The target is an acyl carrier protein from Alienimonas.

Target sequence: MTASQASPDAAHPAPAIRAFVHEQFPLAAQRDLSDDDSLLDSGAVDSLGILDLVGFLESRFEIQIADEDVVGEHFDSVAAMAEFVESKRAGI

Starting binder sequence: RDRLRRIFLRFLDEVEEELDEAGGEEDDEVIREARDLLRKMRKAIDDDPEFIRLLRRFKALIERRQ

The predicted pose of the binder on its target:
């Protein structure tokens, strides 16, 4: 198994979130930020970008994100968002 | 200590600078509405749900004009 595909589960959110982040926020791609790197501290994502991420996650993964869920703990990195999405989809 | 608060404050400063460059009180109602939302967002900076609600309104405003 190659390192590029650590899991065969295509339902994992991180690859899709990573792709969106790198396409929508050029600084994240230019700095080659990893899934664990802070998007907020790096300046790669701004305030409107946070809303774009919320909309993407809701649409792509068919979840609902309350305004109170929009906190740094969930949106600080690709990995954090992936974990948040998994918790929302598995919460039942 | 919330990293989003820092990002939100930076955003508000940048928007204010852009609005100042676009001009003052003219017949441009979009500029006026944007300034009003900016003022409300600054007042709501410590009210997270309210700030997010206002931010969504601001985004909708600029997307309608673009």
């Amino acid at each position: 198994m190659t390192a590029s595909q650590a899991s065969p589960d295509a339902a994992h959110p991180a690859p899709a979130i990573r792709a969106f982040v790198h396409e929508q926020f050029p600084l994240a791609a230019q700095r080659d930020l990893s899934d664990d790197d802070s998007l907020l501290d790096s300046g790669a994502v701004d305030s409107l970008g946070i809303l774009d991420l919320v909309g993407f996650l809701e649409s792509r993964f068919e979840i609902q994100i309350a305004d109170e869920d929009v906190v740094g703990e969930h949106f600080d990195s690709v990995a954090a968002m992936a974990e948040f999405v998994e918790s929302k989809r598995a919460g039942i | 200590r919330d990293r989003l608060r820092r990002i939100f404050l930076r955003f508000l400063d940048e928007v204010e600078e852009e609005l100042d460059e676009a001009g003052g009180e003219e017949d441009d109602e979009v500029i006026r509405e944007a300034r009003d939302l900016l003022r409300k967002m600054r007042k709501a900076i410590d009210d997270d749900p309210e700030f997010i609600r206002l931010l969504r309104r601001f985004k909708a405003l600029i997307e309608r004009r673009q």

All structures and binding effects described here are computed, and none has been tested experimentally.

## Variant 1: positions 58 and 59

The first variant combines Phe58→Val and Lys59→Glu in the binder's third helix. Phe58 grazes target Leu48, while Lys59 rests against target Leu48 and Leu51 and forms a salt bridge with target Asp52. The pair is predicted to diminish binding sharply, and the starting design remains the current lead. No reliable complex emerges. Repulsion between Glu59 and target Asp52 is plausible, although Val58 may contribute.

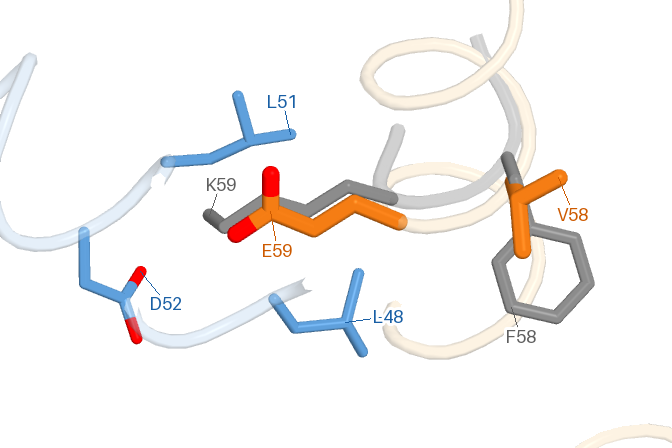
Phe58→Val and Lys59→Glu overlaid on the earlier pose near target Leu48, Leu51 and Asp52, with old side chains gray, new ones orange and target residues blue. These views use one predicted model apiece and draw its polar contacts as dashes; the discussion ignores those that don't recur across predictions.

## Variant 2: position 7

Ile7→Thr alters a first-helix residue lying against target Leu40 and Asp46. Predicted affinity is higher, making this the current lead. Thr7 keeps both contacts and adds a backbone hydrogen bond to target Ser47, while binder Glu63 no longer sits near the like charge of target Asp52. A smaller, more polar side chain may suit this partly polar patch.

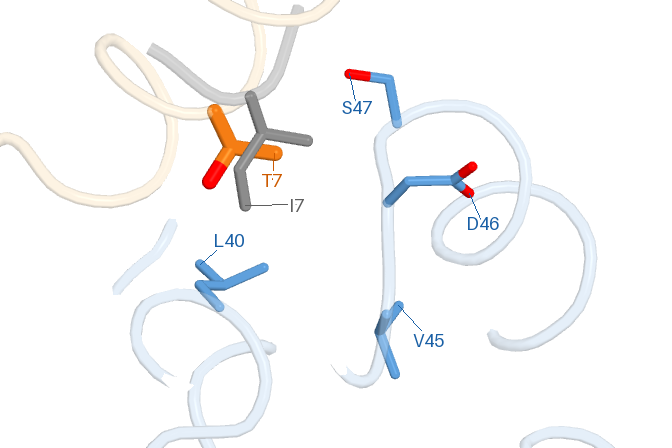
Ile7→Thr beside target Leu40, Val45, Asp46 and Ser47.

## Variant 3: position 55

Leu55→Asn replaces a third-helix leucine nestled against target Ser47, Leu48 and Leu51. The mutation is predicted to be strongly deleterious and is dropped. The binder has no dependable placement, probably because a polar amide is poorly matched to two leucines.

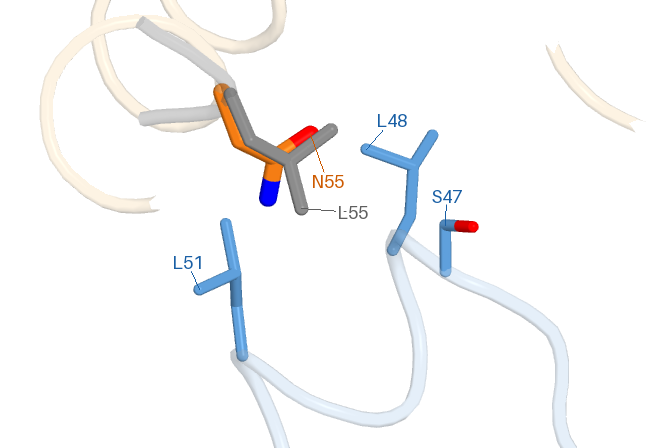
Leu55→Asn overlaid on the earlier pose near target Ser47, Leu48 and Leu51.

## Variant 4: positions 52 and 53

Ile52→Leu and Arg53→Glu affect neighbors in the third helix. Ile52 contacts target Asp67 and Val70, whereas Arg53 only brushes target Asp67. The combination is predicted to be neutral and is not retained. Leu52 keeps the same partners and Glu53 makes no lasting contact, suggesting that leucine can substitute for isoleucine and that Arg53 adds little.

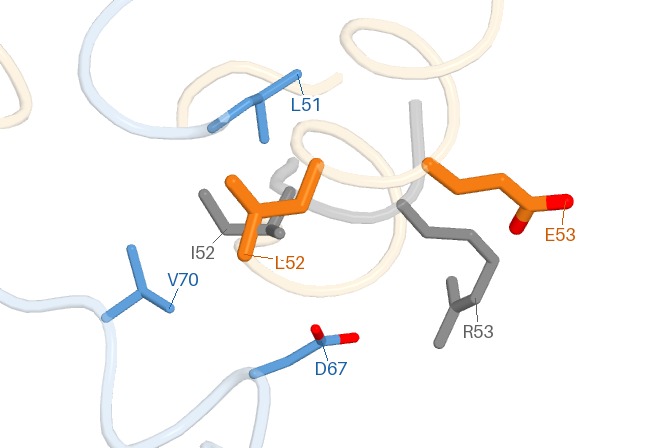
Ile52→Leu and Arg53→Glu near target Leu51, Asp67 and Val70.

## Variant 5: position 53

Arg53→Asn alone removes the positive charge that skims target Asp67. Predicted affinity is essentially unchanged, so the current lead stands. Asn53 touches the aspartate just as lightly, consistent with a peripheral position.

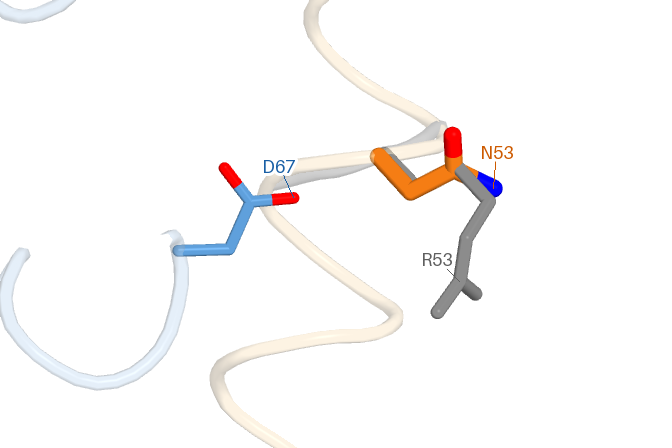
Arg53→Asn beside target Asp67.

## Variant 6: position 4

Leu4→Lys puts a charge in the first helix, where leucine meets target Leu40, Ile50, Val71 and Gly72. This variant is predicted to bind more weakly and is set aside. Of those partners, Lys4 keeps only Gly72. Despite the target's acidity, this particular patch appears to prefer a hydrocarbon side chain.

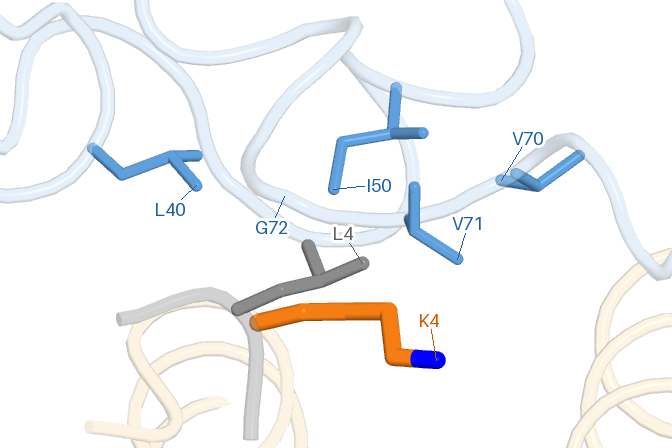
Leu4→Lys among target Leu40, Ile50, Val70, Val71 and Gly72.

## Variant 7: positions 3 and 59

Arg3→Ala accompanies Lys59→Arg. Arg3, in the first helix, touches target Leu40 and forms salt bridges with target Asp41 and Asp76; Lys59 engages target Leu48, Leu51 and Asp52. Together the mutations are predicted to boost binding, and both enter the current lead. Ala3 retains only the leucine contact, while Arg59 preserves the lysine's packing and salt bridge. The contacts do not explain the gain, and neither mutation can be credited alone.

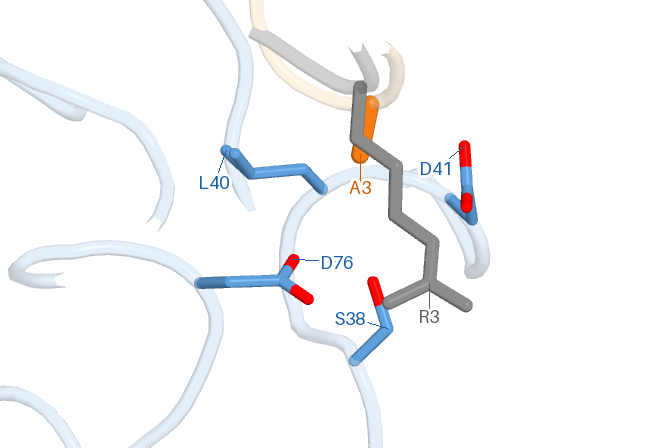
Arg3→Ala near target Ser38, Leu40, Asp41 and Asp76.

## Variant 8: positions 7 and 55

Thr7→Ile restores the original residue, and Leu55→Tyr introduces an aromatic ring. Thr7 touches target Asp46 and makes the backbone hydrogen bond to target Ser47; Leu55 lies against target Ser47, Leu48 and Leu51. Predicted affinity is much lower, and both mutations are discarded. No credible binding arrangement is found. Since the starting design accommodates Ile7, crowding by Tyr55 is the likelier cause, though it is not tested separately.

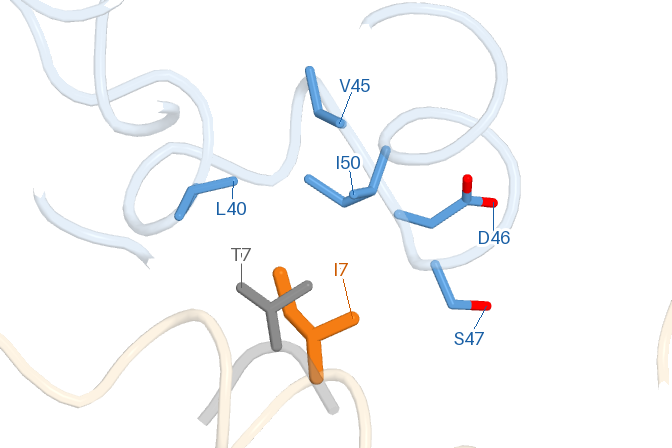
Thr7→Ile near target Leu40, Val45, Asp46, Ser47 and Ile50.

## Variant 9: positions 4 and 59

Leu4→Ala and Arg59→Val shorten two side chains. Leu4 now contacts target Leu40 and Val71, and Arg59 spans target Leu48, Leu51 and Asp52. The change is computed to be unfavorable, leaving the current lead in place. Both replacements only graze the target, and the salt bridge to its Asp52 disappears. Lost reach at either site could be responsible.

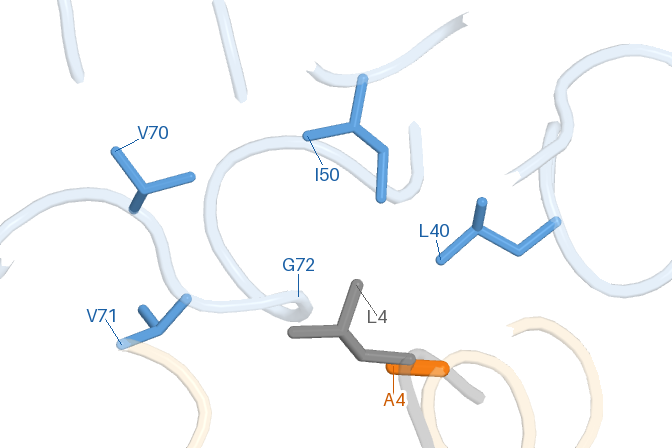
Leu4→Ala near target Leu40, Ile50, Val70, Val71 and Gly72.

## Variant 10: position 53

Arg53→Ala trims the side chain that brushes target Asp67. It is predicted to be neutral and is not adopted. Ala53 keeps a marginal contact, again suggesting that little depends on this position.

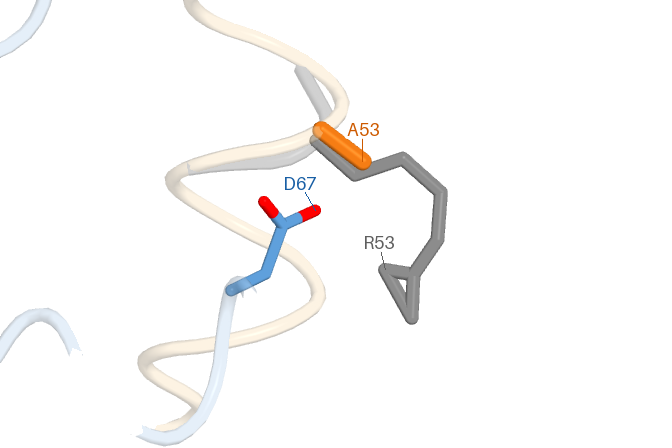
Arg53→Ala beside target Asp67.

## Variant 11: positions 4 and 52

Leu4→Met and Ile52→Phe change the residues facing target Leu40 and Val71, and target Asp67 and Val70, respectively. The pair is predicted to diminish binding and is rejected. Nevertheless, Met4 adds target Ile50 and Gly72, Phe52 adds target Ile50, Leu51 and Val54, and binder Arg53 gains a salt bridge to target Asp67. Binder Arg56, however, loses target Leu51. One of the replacements may disturb the fit despite the broader contact.

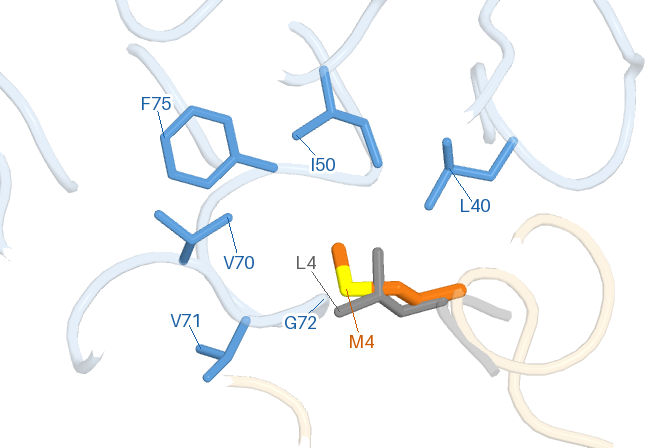
Leu4→Met near target Leu40, Ile50, Val70, Val71, Gly72 and Phe75.

## Variant 12: position 55

Leu55→Met places an unbranched hydrophobic side chain where leucine meets target Ser47, Leu48 and Leu51. The result is predicted to bind more weakly, so leucine stays. Met55 loses target Leu48, implying that shape matters here alongside hydrophobicity.

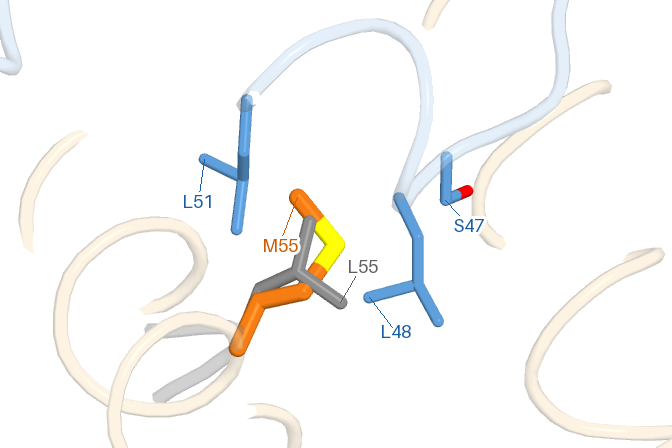
Leu55→Met against target Ser47, Leu48 and Leu51.

## Variant 13: position 1

Arg1→Ser changes the binder's N-terminal residue, which has no persistent target contact. The mutation is predicted to be beneficial and joins the current lead. Ser1 lightly touches target Gly72 and Glu73, but such faint contacts offer no clear explanation.

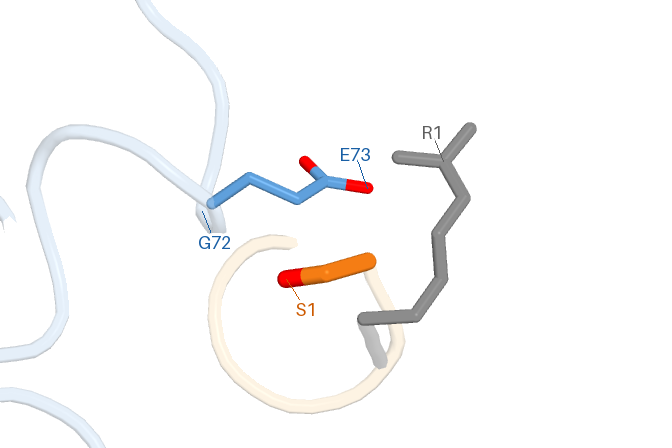
Arg1→Ser near target Gly72 and Glu73.

## Variant 14: positions 7 and 59

Thr7→Ala is paired with the reversion Arg59→Lys. Thr7 engages target Asp46 and Ser47, and Arg59 engages target Leu48, Leu51 and Asp52. Predicted affinity is lower, and neither mutation is kept. Ala7 retains the backbone hydrogen bond but exchanges target Asp46 for Leu40, while Lys59 keeps all of arginine's partners. The cost could lie in the lost aspartate contact, in lysine's smaller charged group, or in both.

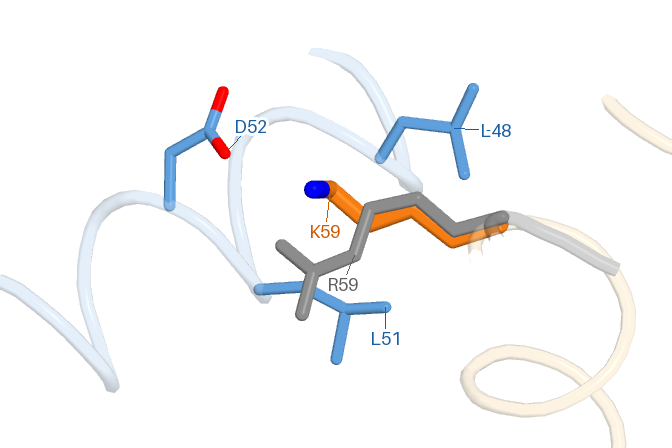
Arg59→Lys beside target Leu48, Leu51 and Asp52.

## Variant 15: positions 48 and 51

Asp48→Ser and Phe51→Tyr lie early in the binder's third helix. Asp48 skims target Val70 and Val71, and Phe51 makes no stable target contact. The pair is computed to be favorable and becomes the current lead. Ser48 grazes target Val70, while Tyr51 packs against and hydrogen bonds to target Ser47; binder Thr7 loses its own bond to that serine. The new hydroxyl may help, as may removing a negative charge near an acidic target.

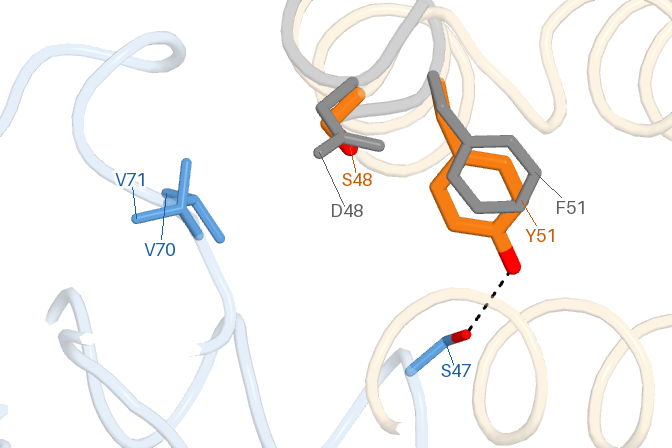
Asp48→Ser and Phe51→Tyr near target Ser47, Val70 and Val71.

## Variant 16: positions 3 and 7

Ala3→Trp and Thr7→Tyr enlarge two first-helix residues. Both touch target Leu40, and Thr7 also meets target Asp46. This variant is predicted to bind far more weakly and is dropped. Trp3 additionally reaches target Gly72 and Asp76, and Tyr7 hydrogen bonds to the backbone of target Val45 and Asp46. However, binder Leu4 loses target Leu40, binder Arg6 its salt bridge to target Asp41, and binder Pro49 its contact with target Asp67. The added bulk probably displaces established interactions.

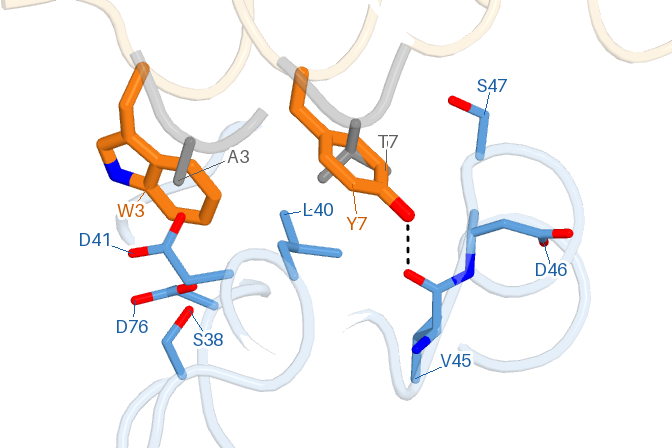
Ala3→Trp and Thr7→Tyr near target Leu40, Asp41, Val45, Asp46 and Asp76.

## What the predictions favor

The best design is variant 15, which carries Arg1→Ser, Arg3→Ala, Ile7→Thr, Asp48→Ser, Phe51→Tyr and Lys59→Arg. Its interface is modeled with confidence, and its predicted affinity is much higher than that of the starting design.

Final binder sequence: SDALRRTFLRFLDEVEEELDEAGGEEDDEVIREARDLLRKMRKAIDDSPEYIRLLRRFRALIERRQ

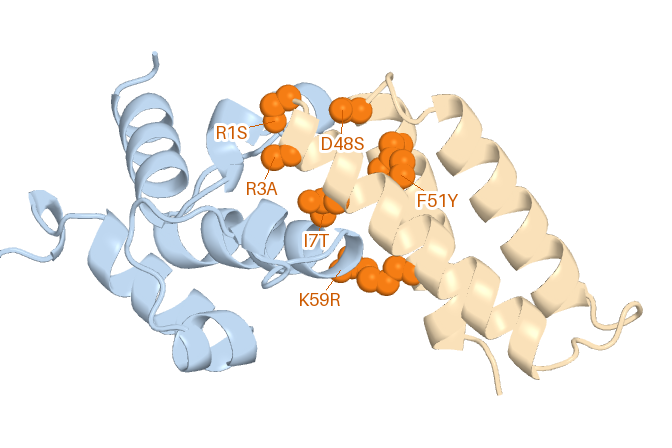
The final complex, with the target pale blue, the binder pale orange and side chains that differ from the start as orange spheres.

The predictions favor closely fitting hydrophobic residues bordered by positive charges. Leucine is preferred at binder position 55, against target Leu48 and Leu51, and at position 4, against target Leu40 and Val71. Binder Phe11 also covers target Leu48, and isoleucine or leucine at position 52 suits target Val70. Binder Arg6, Arg56 and Arg59 pair with target Asp41, Asp67 and Asp52, respectively, although only position 59 is varied.

Small residues are favored at binder positions 1, 3 and 48, with threonine at 7 and a tyrosine at 51 that reaches target Ser47; several of these preferences rest on paired mutations. Position 53 is permissive. The predictions argue against polar or charged replacements for Leu4 and Leu55, methionine at 55 and, less certainly, an acidic or short residue at 59 or added aromatic bulk at 3, 7, 52 and 55.